# A minibinder for UPF0102 protein BN685_00032

The target is UPF0102 protein BN685_00032, from Eubacteriales.

Target sequence: MINQRQELGKEGEDFATNYLQKLGYEIIDRNFECKQGEIDIIAKDKNEYVFIEVKTRQNFHYGMPCEAVDERKQKHIWNATRYYIYSHKLEDQYIRIDVIEIYKRKNRFYLHHIKQIK

Starting binder sequence: GVAELLAELERLSEKVQKMPERDQAETSREMMAVFFAARDEAKRTLSPERERRAREFGLRILAERGIVEVDER

Here is the predicted structure of the unmutated complex.
């Protein structure tokens, strides 16, 4: 039986995908995995390949300190991105790594798209 | 009050606009917090029509910073 947290995470990735499609991104792949790490969404924004981590957060508090992207997860997305680039011959392409945060508050969802985290 | 919170939201939006994108996330999250406070206050203190206008105003400002409301329904 799927618990509420797993359902929210899956729902969050679906929201992120729909959001990107509405902006005109082409969705290339989802849940890409390799020995080096994972990438939640791979998309193309015009001439730029975008590698996206989706974070789902259940609570939000006013004055919450800025949370750095998880350094361990961030290292894995970079490593997986390098692998994807080499195996798909994308060395000459523009690339970007983004984070999409999904927040649930009072039965509403909010999406925060953070472009080019590095 | 609501007016003060929306003015703060506008101030934060102008501040973020002047920042490099890599530095914007923390202030954008602060904007979300201010918006939520404004929305809560508006629901307590304003008529439904004025609450709606305040909410729409705040959401438009958030959208400029890459923050959008997703309708669950």

Every structure and binding outcome here is a computed prediction, and none has been measured.

## Helix 2 and the C-terminal loop

Is the binder predicted to be weaker or stronger with Glu26 to Val? Neither. Glu26, in helix 2, has no steady partner on the target, and valine only grazes target Glu67. The position seems to contribute little, and the starting design remains the running best.

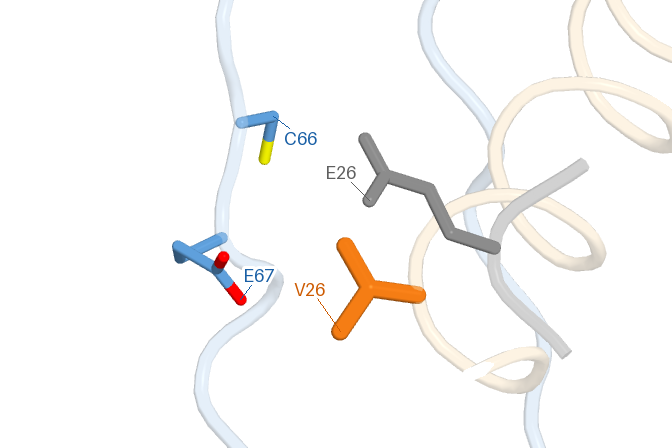
Glu26 to Val near target Cys66 and Glu67, with the old side chain in gray, the new one in orange and target residues in blue. Dashes in these pictures mark polar contacts in a single prediction; the text counts only contacts that most of the models share.

Is modelled binding tighter or looser after Glu26 to Asp, Ala33 to Asp and Glu69 to Arg together? Looser, so none is kept. Asp26 hardly meets the target. Also in helix 2, Asp33 puts a charge against target Phe60, His61 and Tyr62, where alanine offered a nonpolar surface. In the binder's loop, Arg69 turns a salt bridge with target Arg108 into a meeting of like charges. Either of the last two substitutions could be costly, but this trial cannot separate them.

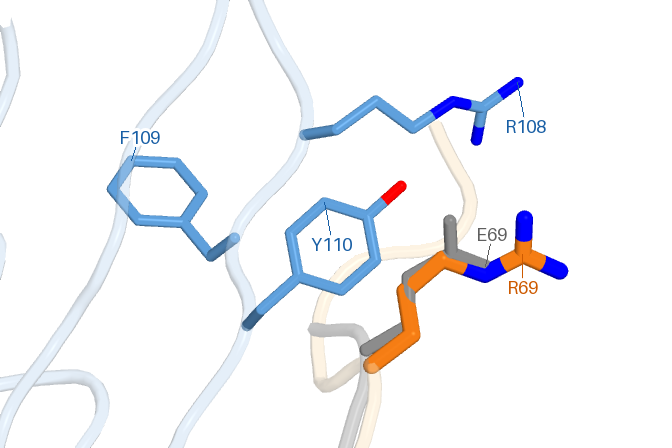
Glu69 to Arg beside target Arg108, Phe109 and Tyr110.

Should Glu26 to Asn go into an affinity-maturation round? It is optional; predicted binding seems unaffected. The neutral amide only brushes target Val69. With an acid, an amide and a hydrophobic side chain faring alike, binder position 26 looks tolerant. The running best keeps Glu26.

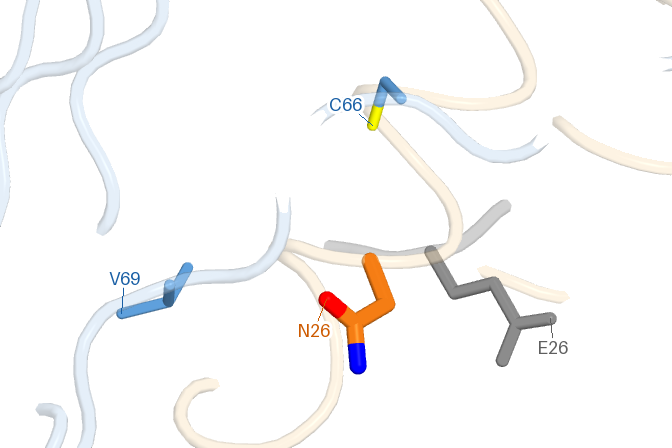
Glu26 to Asn near target Cys66 and Val69.

Does Arg29 to Gln make for a weaker or a stronger binder? Neither, by prediction, so Arg29 stays. This helix 2 arginine forms a salt bridge with target Glu101. Glutamine gives that up and rests against target Arg57 and Cys66, contacts that may make up for the loss.

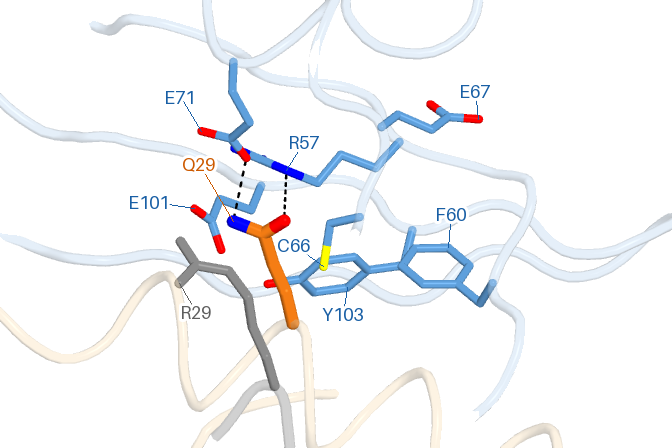
Arg29 to Gln among target residues including Arg57, Cys66, Glu101 and Tyr103.

Is binding expected to be tighter or looser after Phe36 to Leu, Glu69 to Asp and Glu72 to Gln? Far looser, and all three are dropped. In the running best, Phe36 of helix 2 lies against target Phe60, Arg105 and Tyr110. In the binder's loop, Glu69 pairs with target Arg108 and hydrogen-bonds to Tyr110, while Glu72 touches target Phe109. The variant cannot be placed reliably on the target, so its contacts are unknown, and no single substitution can be blamed.

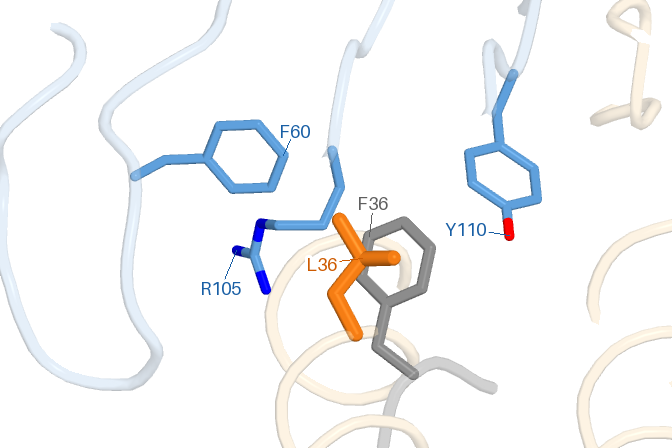
Phe36 to Leu with target Phe60, Arg105 and Tyr110.

## Along helix 2

Does Ser28 to Gly belong in an affinity-maturation round? Yes; it is predicted to boost binding, and this variant becomes the running best. Serine skims target His112 and glycine skims target Tyr103, so local contacts explain little. Elsewhere, binder Glu21 gains contact with target Ile114 and Lys115, including a hydrogen bond to the Lys115 backbone, while binder Arg39 and Asp40 lose some polar contacts. Glycine usually destabilizes a helix, but removing the side chain may let this one settle differently on the target.

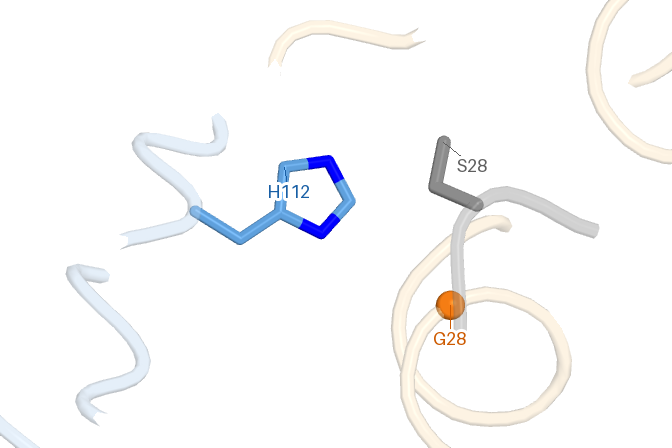
Ser28 to Gly beside target His112.

Weaker or stronger: the modelled binder with Val34 to Met? Weaker, so Val34 stays. Valine sits against target Tyr62, whereas methionine scarcely meets the ring, and Leu5 in binder helix 1 loses its contact there too. A compact, branched side chain may fit this patch better than a long, flexible one.

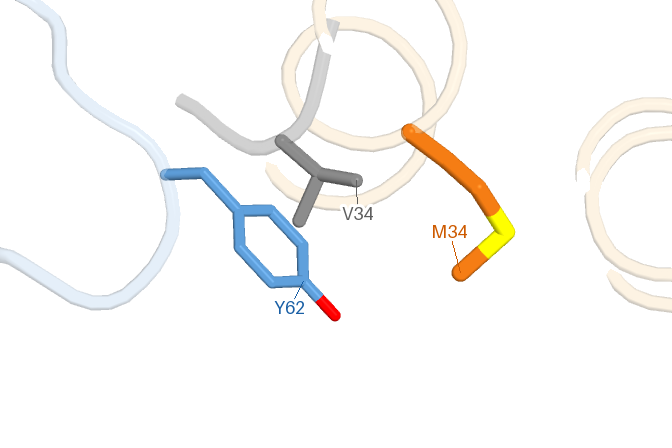
Val34 to Met beside target Tyr62.

Does Ala25 to Arg tighten or loosen predicted binding? It loosens it, and the running best is unchanged. Alanine makes only glancing contacts. Arginine reaches target Val99 and Ile114 and forms a salt bridge with Glu101, but also approaches the positive target Arg57, while binder Met32 loses contact with target Phe60. In this background, those costs may outweigh the new bridge.

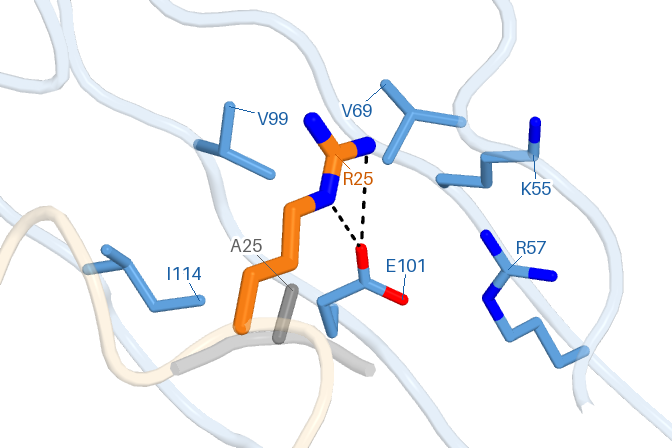
Ala25 to Arg among target residues including Arg57, Val99, Glu101 and Ile114.

Should Arg29 to Ile be taken into affinity maturation? No; it is predicted to undermine binding severely. In the running best, Arg29 lies along target Arg57, Cys66 and Tyr103 and pairs with Glu101. The isoleucine variant has no dependable bound arrangement to inspect. Since glutamine is tolerated in the starting design, the lost charge is probably not the whole story; a shorter, branched, nonpolar side chain may suit this polar site poorly.

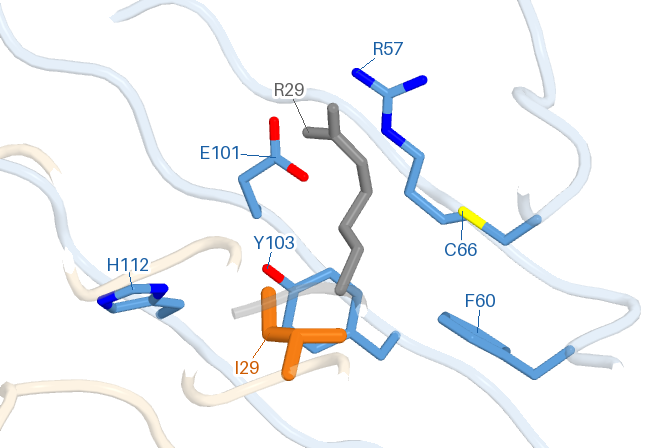
Arg29 to Ile, laid onto the earlier design's pose, with target residues including Arg57, Cys66, Glu101 and Tyr103.

Is the binder expected to be weaker or stronger with Met32 to Phe? Far weaker, so Met32 stays. Methionine fits among target Phe60, Tyr103 and Tyr110. Phenylalanine touches these and Arg105 as well, but binder Phe35 loses target Tyr110 and binder Phe36 loses target Phe60. The rigid ring seems to make room for itself at its neighbours' expense.

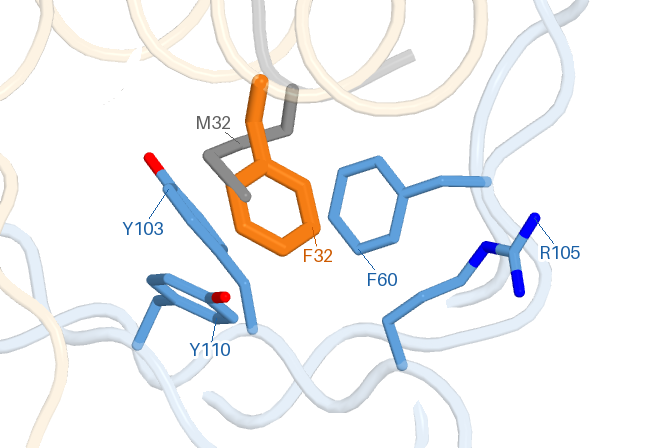
Met32 to Phe among target Phe60, Tyr103, Arg105 and Tyr110.

Is computed binding tighter or looser after Glu21 to Leu, Ala25 to Arg and Arg29 to Gln? Looser, and the set is discarded. Leu21 keeps contact with target Ile114 but cannot make glutamate's hydrogen bond to the target Lys115 backbone. Arg25 takes over the bridge to target Glu101, close to the positive target Lys55 and Arg57, while Gln29 hydrogen-bonds to target Tyr103. Binder Leu5 and Val34 also leave target Tyr62. The loss cannot be assigned to any one substitution.

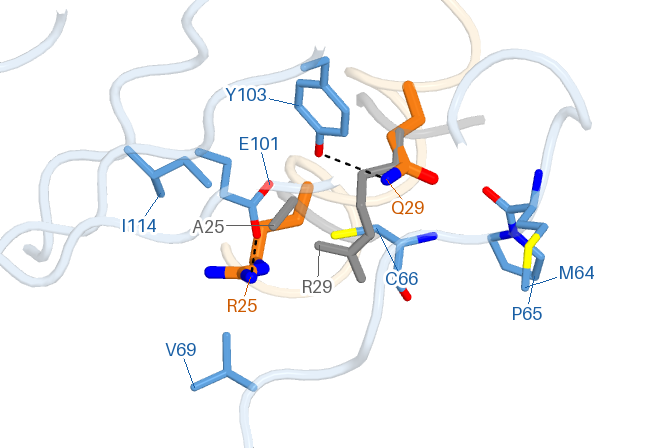
Arg29 to Gln and Ala25 to Arg, with target residues including Cys66, Glu101, Tyr103 and Ile114.

Is Phe36 to Ala worth including in affinity maturation? No; it appears to weaken modelled binding. Alanine still touches target Arg105 but cannot reach Phe60 or Tyr110, which suggests that the binder's ring is useful for spanning these aromatic residues. Further along the helix, binder Glu21 also loses its hydrogen bond to target Lys115.

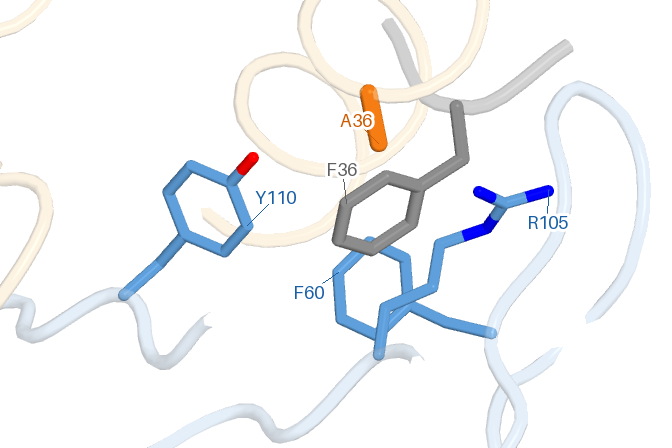
Phe36 to Ala with target Phe60, Arg105 and Tyr110.

## Helices 2 and 3 and the adjoining loop

Weaker or stronger: the binder with Ala25 to Arg, Arg39 to Glu and Arg65 to Gln? Stronger in the prediction, and all three enter the running best. Arg25 again pairs with target Glu101 and lies against Val99 and Ile114, now with target Lys55 as its nearby like charge. Glu39, also in helix 2, trades a faint contact with target Tyr110 for a salbridge to Arg105. Position 65, in helix 3, only grazes target His112 either way, while binder Arg55 gains contacts with target Arg108 and Tyr110.

Because Ala25 to Arg alone is unfavorable, the gain appears to need at least one of its companions. An acid facing a positive patch makes Glu39 a plausible contributor, though no trial isolates it.

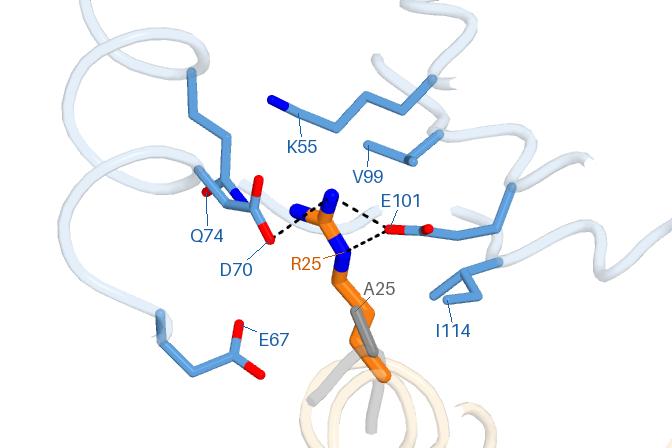
Ala25 to Arg among target residues including Lys55, Val99, Glu101 and Ile114.

Does Met32 to Tyr give tighter or looser predicted binding? Much looser, so methionine is retained. Tyrosine keeps the contacts with target Tyr103 and Tyr110 and adds hydrogen bonds to the backbone of target Leu111 and His112. However, binder Glu21 comes away from target Ile114 and Lys115. As with phenylalanine, a ring here seems to disturb how the rest of helix 2 sits.

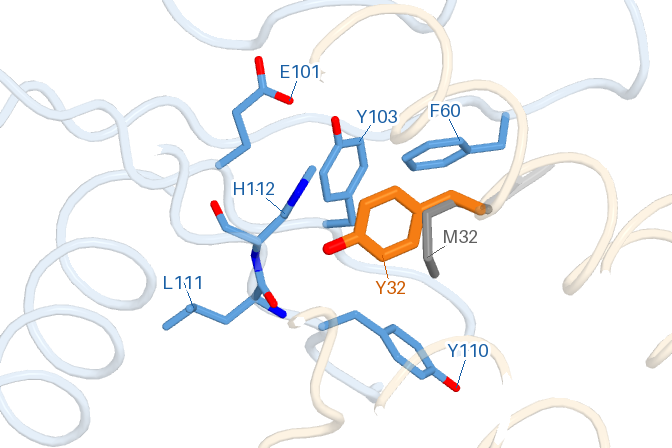
Met32 to Tyr among target residues including Tyr103, Tyr110, Leu111 and His112.

Should Asp40 to Glu, Ile67 to Leu and Glu72 to Asn go into affinity maturation together? No; the set is predicted to undermine binding. Glu40 preserves the salt bridges to target Arg105 and Lys106, but its helix 2 neighbour Glu39 loses its own to Arg105. In the binder's loop, Leu67 still touches target His112, while Asn72 meets target Phe15 in place of a salt bridge to Lys22 and a backbone hydrogen bond to Asn18. The lost charge pairs may matter, although each substitution's share is unknown.

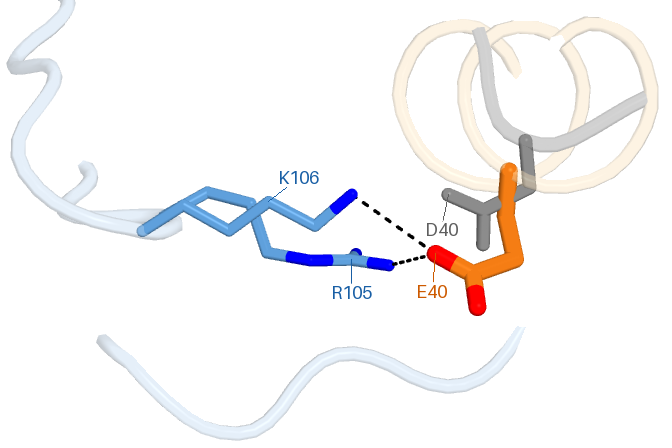
Asp40 to Glu beside target Arg105 and Lys106.

On the current running best, is the binder with Met32 to Phe weaker or stronger? Far weaker again, as computed, and it is set aside. Both side chains touch target Tyr103 and Tyr110. With the ring present, however, binder Leu59 loses target Tyr110 and binder Glu21 loses its hydrogen bond to target Lys115. A large penalty in both backgrounds suggests that the site prefers methionine's slim, flexible shape.

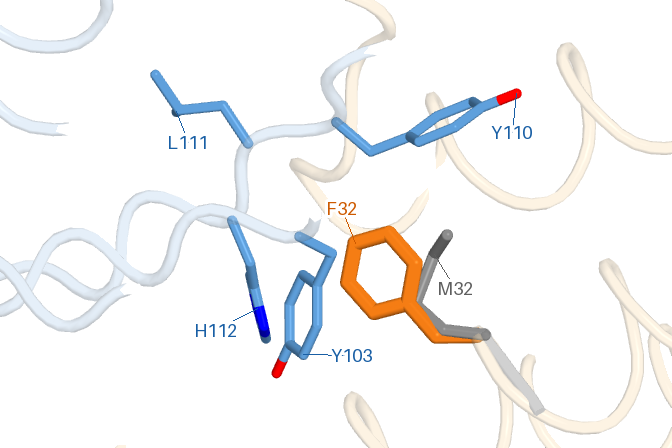
Met32 to Phe with target Tyr103, Tyr110, Leu111 and His112.

Is modelled binding tighter or looser after Asp71 to Met? Looser, so Asp71 stays. Either side chain at this loop position only brushes target Phe15, and binder Glu72 even gains contact with that ring. The contacts do not explain the result.

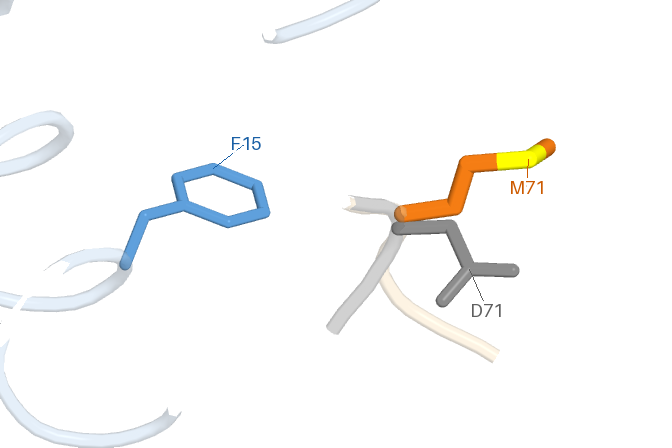
Asp71 to Met near target Phe15.

Does Gln65 to Ala merit a place in affinity maturation? Yes; it seems to boost predicted binding, and it joins the running best. Neither side chain has more than a marginal contact with target His112, and the one new interaction lies elsewhere, a hydrogen bond from the backbone of binder Phe36 to target Arg105. Alanine favors helices and may steady helix 3, but the contacts do not establish that.

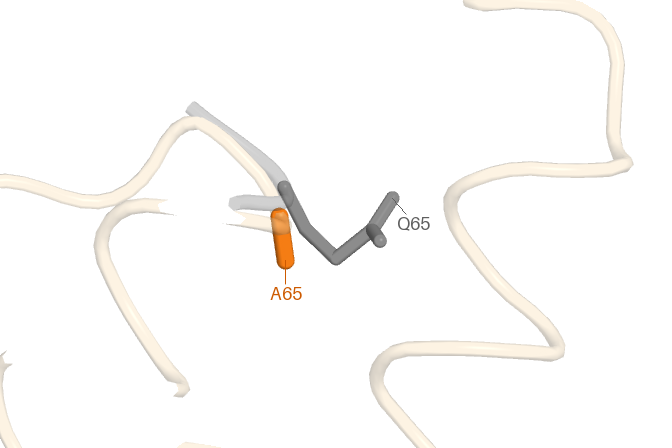
Gln65 to Ala, with no target residue close enough to be drawn.

Is the binder predicted to be weaker or stronger with Arg55 to Trp? Neither, so Arg55 stays. This helix 3 arginine lies against target Arg108 despite their like charges and hydrogen-bonds to target Tyr110. Tryptophan keeps the Arg108 contact while shedding both the repulsion and the hydrogen bond, changes that may roughly cancel.

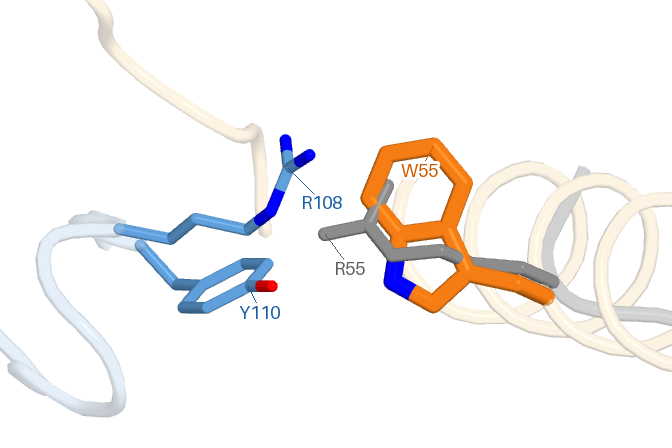
Arg55 to Trp beside target Arg108 and Tyr110.

## The interface as a whole

The overall best design differs from the start by Ala25 to Arg, Ser28 to Gly, Arg39 to Glu and Arg65 to Ala, the last by way of glutamine. It is predicted to bind far better than the starting design, and its interface is modelled with confidence.

Final binder sequence: GVAELLAELERLSEKVQKMPERDQRETGREMMAVFFAAEDEAKRTLSPERERRAREFGLRILAEAGIVEVDER

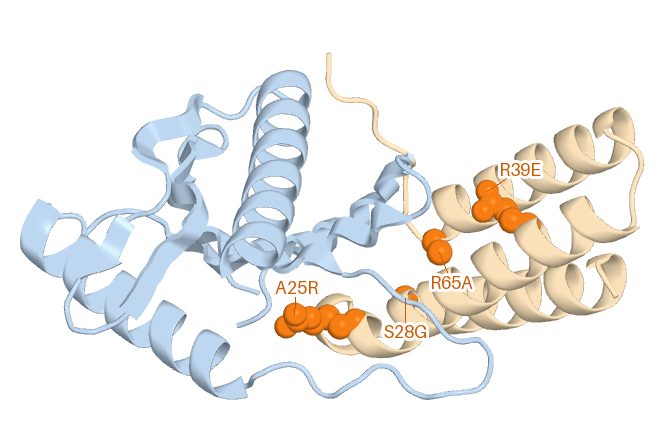
The whole final complex, with the target in pale blue, the binder in pale orange and the side chains that differ from the start as orange spheres.

The predictions favor a binder whose helix 2 presents a closely fitted hydrophobic face to the target's aromatic residues. That means flexible Met32 against target Tyr103 and Tyr110, compact Val34 against target Tyr62, and aromatic Phe36 between target Phe60 and Tyr110. Polar side chains flank this face. At one end, Glu21 bonds to the target Lys115 backbone, and Arg25 and Arg29 pair with target Glu101. At the other, the acids Glu39 and Asp40 meet the positive patch of target Arg105 and Lys106. Arg25 is favored only as part of the combination that also changes binder positions 39 and 65.

The favored design also lays its C-terminal loop along a target strand, with backbone hydrogen bonds from Val68 and Val70 to target Leu111 and Phe109, and a salt bridge from Glu69 to target Arg108. Small residues are preferred at binder positions 28 and 65, while position 26 is permissive.

The predictions argue against a ring at binder position 32, isoleucine at 29, methionine at 34 or 71, and removing the ring at 36. Added contacts at one position are a poor guide when the rest of the binder gives up its own to accommodate them.